Side-chain swaps in a minibinder against a DUF3144 domain-containing protein

The starting design is a 73-residue minibinder that lays its first helix across the helices of a DUF3144 domain-containing protein from the Telluria group. Its second helix meets one edge of the site.

Target: MTDKPSAEQQTEDQQFWKFIDAHILLANEQLQNDPARANIAGAALLFAAARFNSYLLAAGSGTREVFASRKEEAAHYLREQFNKMLSDNLDDFDTNFEQHQKGQ

Starting design: EKGMEETATERARERFYSILNFFKIVNMVSSLGRELGLDQSDPDFIELDRKALAEGDLEGARAAVRELARAKQ

Predicted complex (target, then binder):
């Protein structure tokens, strides 16, 4: 593991955080401080993530045959990554619950 | 705060780079295989592809695709 990220990695890292912030900002705009809309925004984010990553796999596969041969491995991989991300975020909210309540 | 956010940030970066690398391999194996004339229904290609996605080594996978293409010429 390198001690310093390359210029390409720094650009990708900055884009990653920028895109995350943009998605969350849009979801917050959609909820407009309405708890009922918050649940809709959360459900929409989950579906959009599944849909867009499925698209990326299909586009990257090129043919239906290659896509079909990849589905099981890709689904397993993406589910595992989501599980880890979800656990990390639930732990953060558990650990910092009152801080998050004050900020949101 | 900074300590907790930095640790969570580092884990998020690791997840991000893992997923980014996964799709880089997806794109590379398909596009390079096509460029080099590999039959993507060939069992040898399918097994190479499966192994590449499971192992997550982009440059190793690239080399493997090139080697398979040479072997099939």
């Amino acid at each position: 593991m390198t001690d310093k990220p390359s210029a390409e990695q720094q650009t990708e890292d900055q884009q990653f955080w920028k895109f995350i912030d943009a998605h969350i900002l849009l979801a917050n705009e959609q909820l407009q401080n309405d708890p009922a809309r918050a649940n809709i925004a959360g459900a929409a984010l989950l579906f959009a993530a599944a849909r867009f990553n499925s698209y990326l796999l299909a586009a990257g596969s090129g043919t239906r045959e290659v896509f079909a041969s990849r589905k099981e491995e890709a689904a397993h991989y993406l589910r595992e990554q989501f599980n880890k991300m979800l656990s990390d975020n639930l732990d953060d909210f558990d650990t910092n619950f009152e801080q998050h309540q004050k900020g949101q | 705060e900074k300590g907790m956010e930095e640790t969570a940030t580092e884990r998020a970066r690791e997840r991000f780079y893992s997923i980014l690398n996964f799709f880089k391999i997806v794109n590379m194996v398909s596009s390079l295989g096509r460029e080099l004339g590999l039959d993507q229904s060939d069992p040898d290609f399918i097994e190479l592809d499966r192994k590449a996605l499971a192992e997550g080594d982009l440059e190793g996978a690239r080399a493997a695709v090139r080697e398979l293409a040479r072997a099939k010429q």

All structures and effects described here come from computational prediction, not experiment.

Along the binder's first helix, T9 and A12 rest on target W17, three arginines pair with target D13 and D88, and I19, F22, F23 and V26 cover a largely nonpolar patch. From the second helix, D49 forms a salt bridge with target R70. Each step alters the baseline, meaning the best design so far. Residues belong to the binder unless marked as the target's.

Step 1 combines E1H and S30V. E1 has no stable partner, while S30 hydrogen-bonds to target R70 and the backbone of target G60 and S61. Predicted binding is improved, and both swaps enter the baseline. H1 lies against target W17, and V30 keeps contact with target S61 without the hydrogen bonds. Either swap could account for the gain.

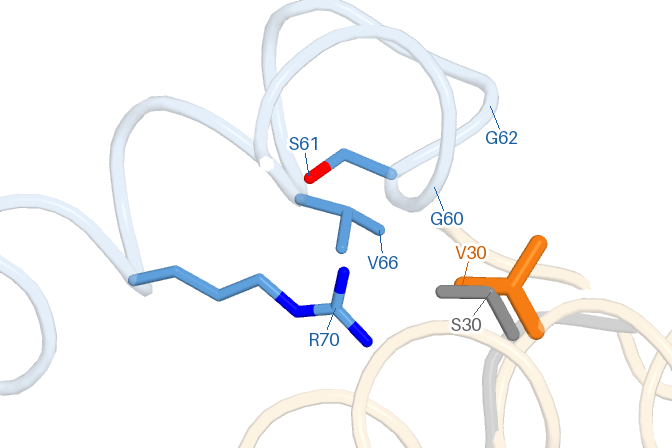
S30V beside target G60, S61 and R70, with the old side chain gray, the new one orange and target residues blue. Dashes in these pictures mark polar contacts in a single prediction; only those that persist from model to model count as bonds in the text.

Step 2 makes the swap V30T, where valine rests on target S61. Predicted binding is reduced. Threonine hydrogen-bonds to target R70 and the backbone of target G60. Because the two side chains have similar shapes, these bonds probably fail to repay the cost of taking a hydroxyl out of water.

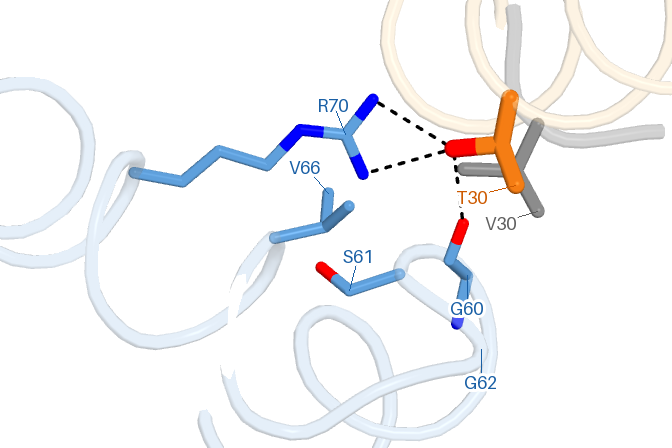
V30T near target G60, S61 and R70.

In step 3, R11I and R13N replace arginines that form salt bridges with target D88 and D13, respectively. The pair reduces predicted binding. I11 touches target D88 and N89, N13 only grazes target W17, and H1 loses its contact there. Lost charge pairing is a likely cause, though neither swap is tested alone.

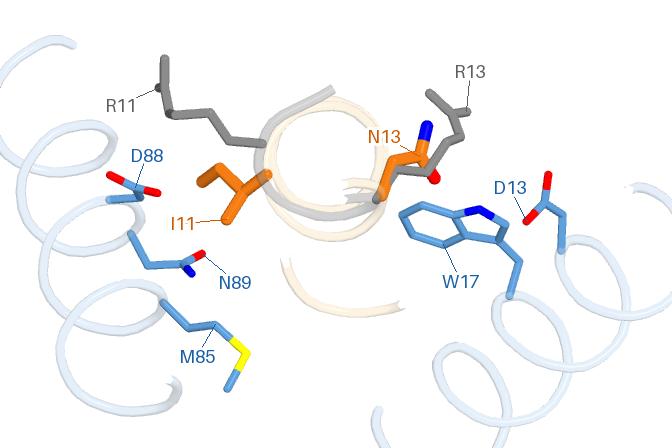
R11I and R13N with target D13, W17, D88 and N89.

Step 4 pairs E5H with V30L. E5 brushes target D92 and N96, and V30 sits against target S61. The result is reduced predicted binding. H5 finds no lasting contact, while L30 spreads over target G60, S61 and G62. Leucine may be too bulky so near the target backbone, but the histidine could also contribute.

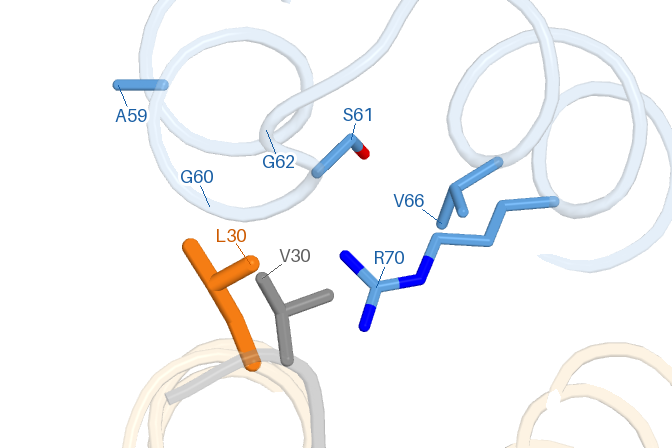
V30L alongside target G60, S61 and G62.

Step 5 tries F16L and Y17R. The binder's F16 touches target E12 and F16, and Y17 hydrogen-bonds to the backbone of target Q9. Predicted binding is essentially unchanged, so the baseline stays. L16 retains contact with target F16, and R17 forms a salt bridge with target D13. Both swaps may be tolerated, or their effects may cancel.

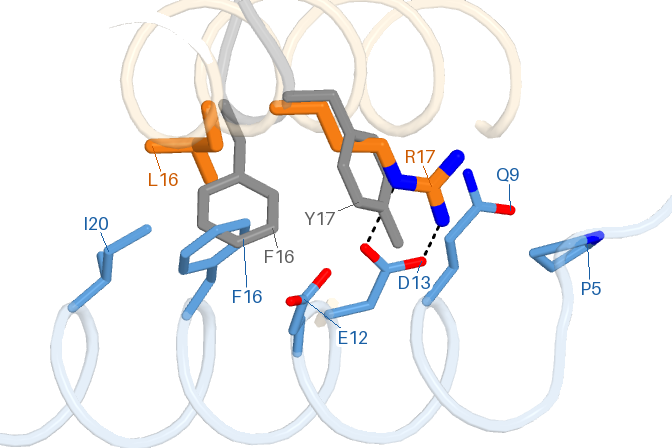
F16L and Y17R facing target Q9, E12, D13 and F16.

Step 6 introduces F45D and A54K in the second helix, where the old residues lightly touch target V66 and E73, respectively. Predicted binding is reduced. D45 has no steady partner, and K54 meets target E73 without a salt bridge. Exchanging an aromatic ring for a charge may disturb the binder's own packing, but the contacts do not settle the cause.

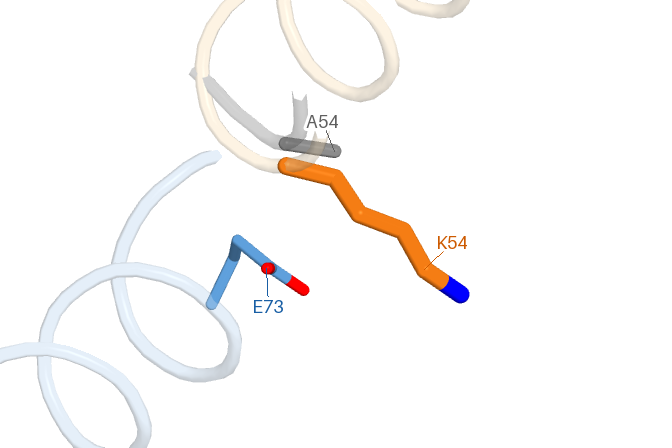
A54K next to target E73.

Step 7 combines F16L and V30S, altering side chains that contact target E12 and F16 at one site and target S61 at the other. Together they reduce predicted binding. L16 touches target F16 and I20, while S30 hydrogen-bonds to target G60 and R70. Serine is the likelier cause, since a hydroxyl here is also unfavorable in step 2.

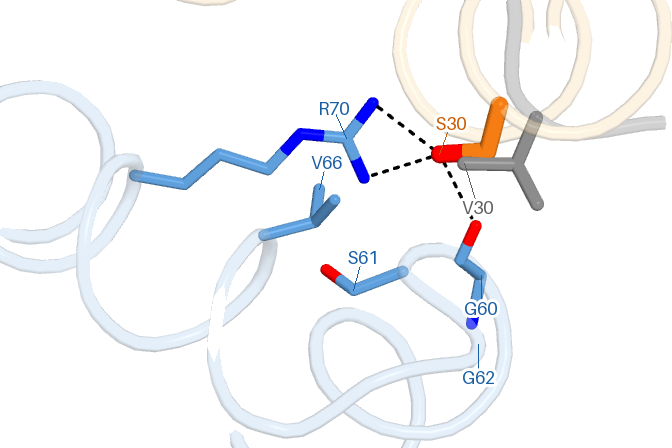
V30S near target G60, S61 and R70.

Step 8 makes the swaps F22V and V30W. F22 lies against target A74 and Y77, and V30 against target S61. Predicted binding is greatly reduced. The binder cannot be placed reliably, so no new contacts can be read. Valine may leave a gap where the ring sat, and tryptophan may crowd the target backbone.

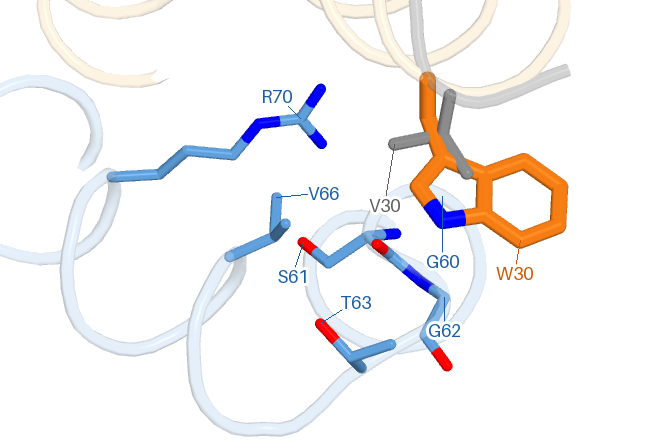
V30W with target G60, S61, G62 and R70.

Step 9 tests V26Q alone. The valine nestles among target L57, G60 and R70. With glutamine, predicted binding is reduced. Q26 keeps those neighbors and adds hydrogen bonds to target R70 and the backbone of target L56, while D49 loses some contact with target R70. The site seems to suit a compact nonpolar group better than a longer polar one.

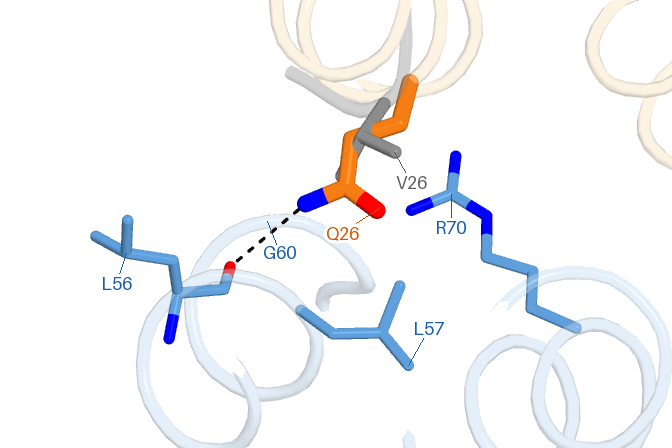
V26Q among target L56, L57, G60 and R70.

Step 10 couples F22W with F23A. F22 contacts target A74 and Y77, and F23 contacts target N53, L56 and L78. Predicted binding is about unchanged, and neither swap is kept. W22 holds the same partners, whereas A23 has none. The larger ring, or new contacts such as a salt bridge from K24 to target E8, may offset the loss.

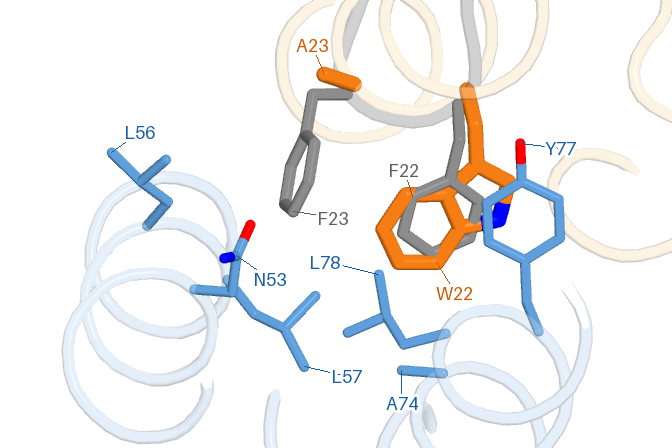
F22W and F23A with target N53, L56, A74, Y77 and L78.

In step 11, L20I reshapes a side chain that leans on target E12. This leaves predicted binding effectively unchanged, and leucine stays. Isoleucine only skims target E12, suggesting that this contact contributes little.

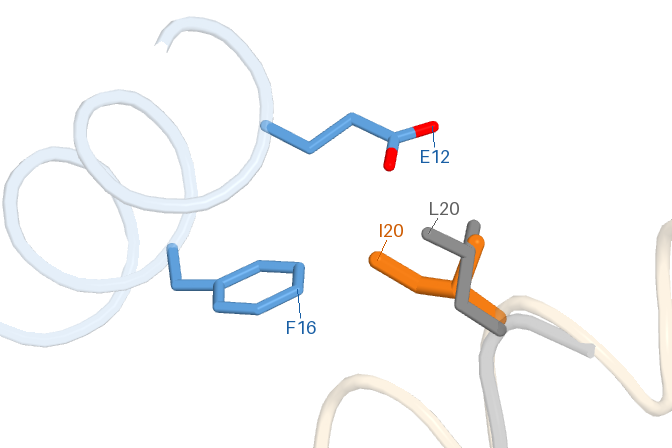
L20I beside target E12 and F16.

Step 12 applies I46L to a residue in marginal contact with target E65, V66 and S69. Predicted binding is improved, and L46 joins the baseline. Leucine settles against target V66 and S69, R50 gains a hydrogen bond to target S69, and F22 reaches target L78. Moving the side-chain branch outward probably lets the second helix seat more closely.

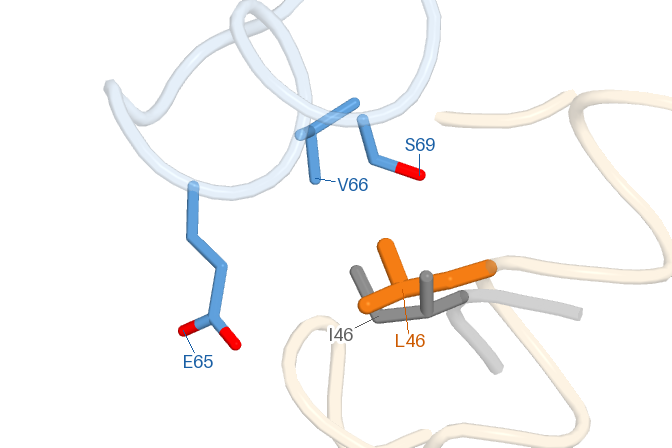
I46L facing target E65, V66 and S69.

Step 13 brings together E5G and A54R. In this baseline E5 has no stable partner, and A54 touches target E73. The pair improves predicted binding and is carried forward. R54 forms a salt bridge with target E73, the G5 backbone hydrogen-bonds to target D92, and A8 also meets that aspartate. Both swaps plausibly suit the acidic surroundings, one adding positive charge and the other removing negative charge, but their shares are unknown.

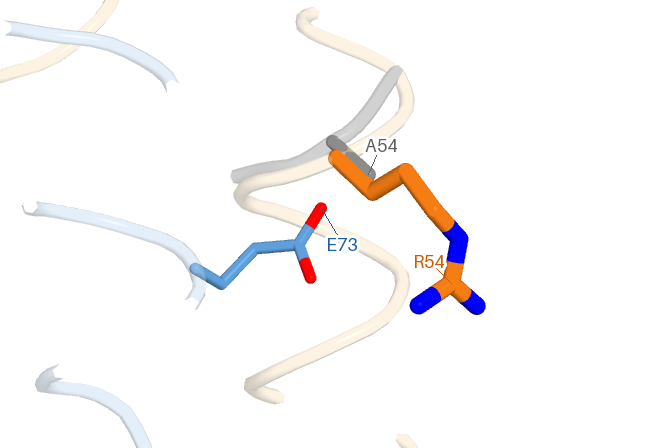
A54R next to target E73.

Step 14 tries D49E and R54D, whose old side chains form salt bridges with target R70 and E73, respectively. A large reduction in predicted binding follows. E49 keeps its bridge but fits less closely, and D54 loses contact. Repulsion between D54 and target E73 is a likely factor, although the longer E49 may also matter.

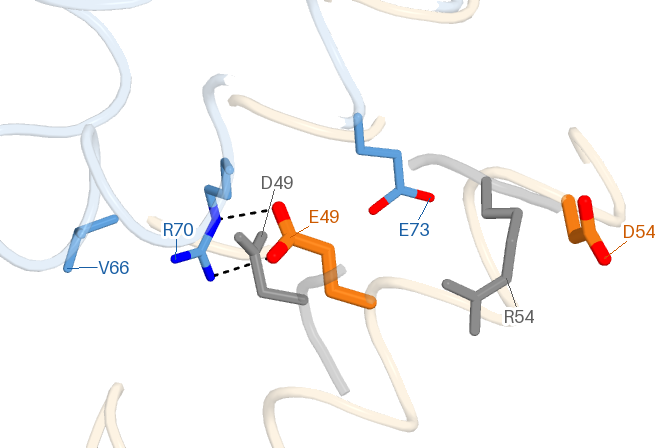
D49E and R54D with target V66, R70 and E73.

Step 15 pairs A12Y with R50M. A12 rests on target W17, and R50 hydrogen-bonds to target S69. Predicted binding is sharply reduced. Y12 reaches target W17, D88 and N89, M50 shifts to target E73, and H1 loses its hold on target D21. The bulky tyrosine may displace the binder's N-terminus, while methionine cannot replace the arginine's hydrogen bond.

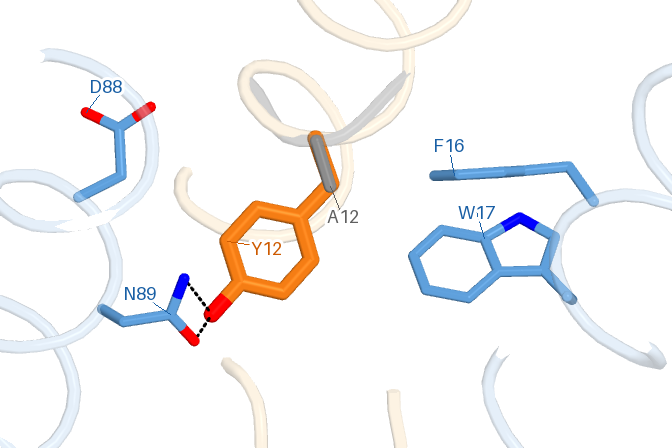
A12Y among target F16, W17, D88 and N89.

Step 16 makes the single swap F23I, replacing the ring that touches target N53, L56 and L78. Here predicted binding is reduced. I23 only grazes target L56, and F22 loses target L78. Lost packing is the likely reason. Alanine is tolerated here in step 10, but that variant also carries W22, which may compensate.

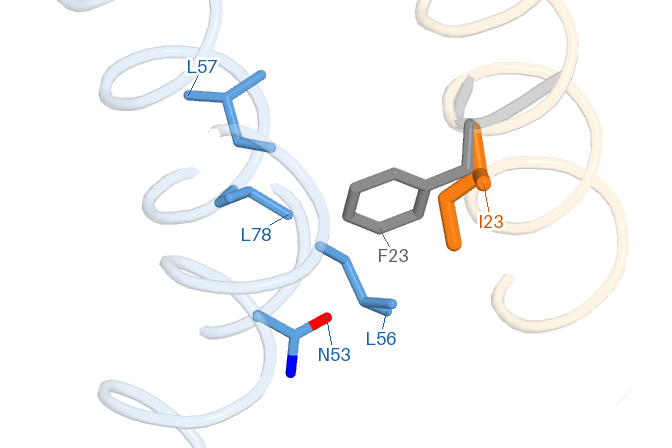
F23I near target N53, L56, L57 and L78.

The best design is the baseline from step 13, carrying E1H, E5G, S30V, I46L and A54R. Its predicted binding is greatly improved over the start, and its interface is modelled with confidence.

Final design: HKGMGETATERARERFYSILNFFKIVNMVVSLGRELGLDQSDPDFLELDRKALREGDLEGARAAVRELARAKQ

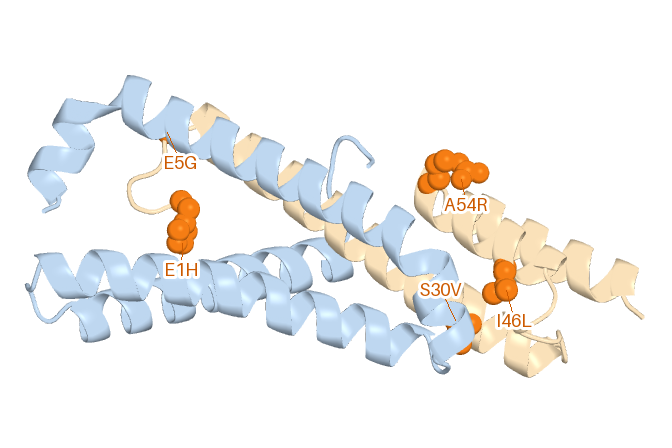
The final complex, with the target pale blue, the binder pale orange and side chains that differ from the start as orange spheres.

For this target, the predictions favor a nonpolar center on the binder's first helix. Aromatic bulk across positions 22 and 23 covers target L56, A74, Y77 and L78, and compact valines at 26 and 30 sit beside target G60 and S61. On the second helix, leucine at 46 fits target V66 and S69. Around this center they favor complementary charges, with arginines facing target D13, D88 and E73 and aspartate at 49 facing target R70. Paired swaps also point, less firmly, to histidine at 1, glycine at 5, a small residue at 12 and arginine at 50, while positions 16, 17 and 20 appear more forgiving.

The predictions disfavor polar or bulky groups at 30, glutamine at 26, an acid opposite target E73, and uncompensated loss of a central aromatic ring. At the two valine sites, nonpolar fit appears to count for more than added hydrogen bonds.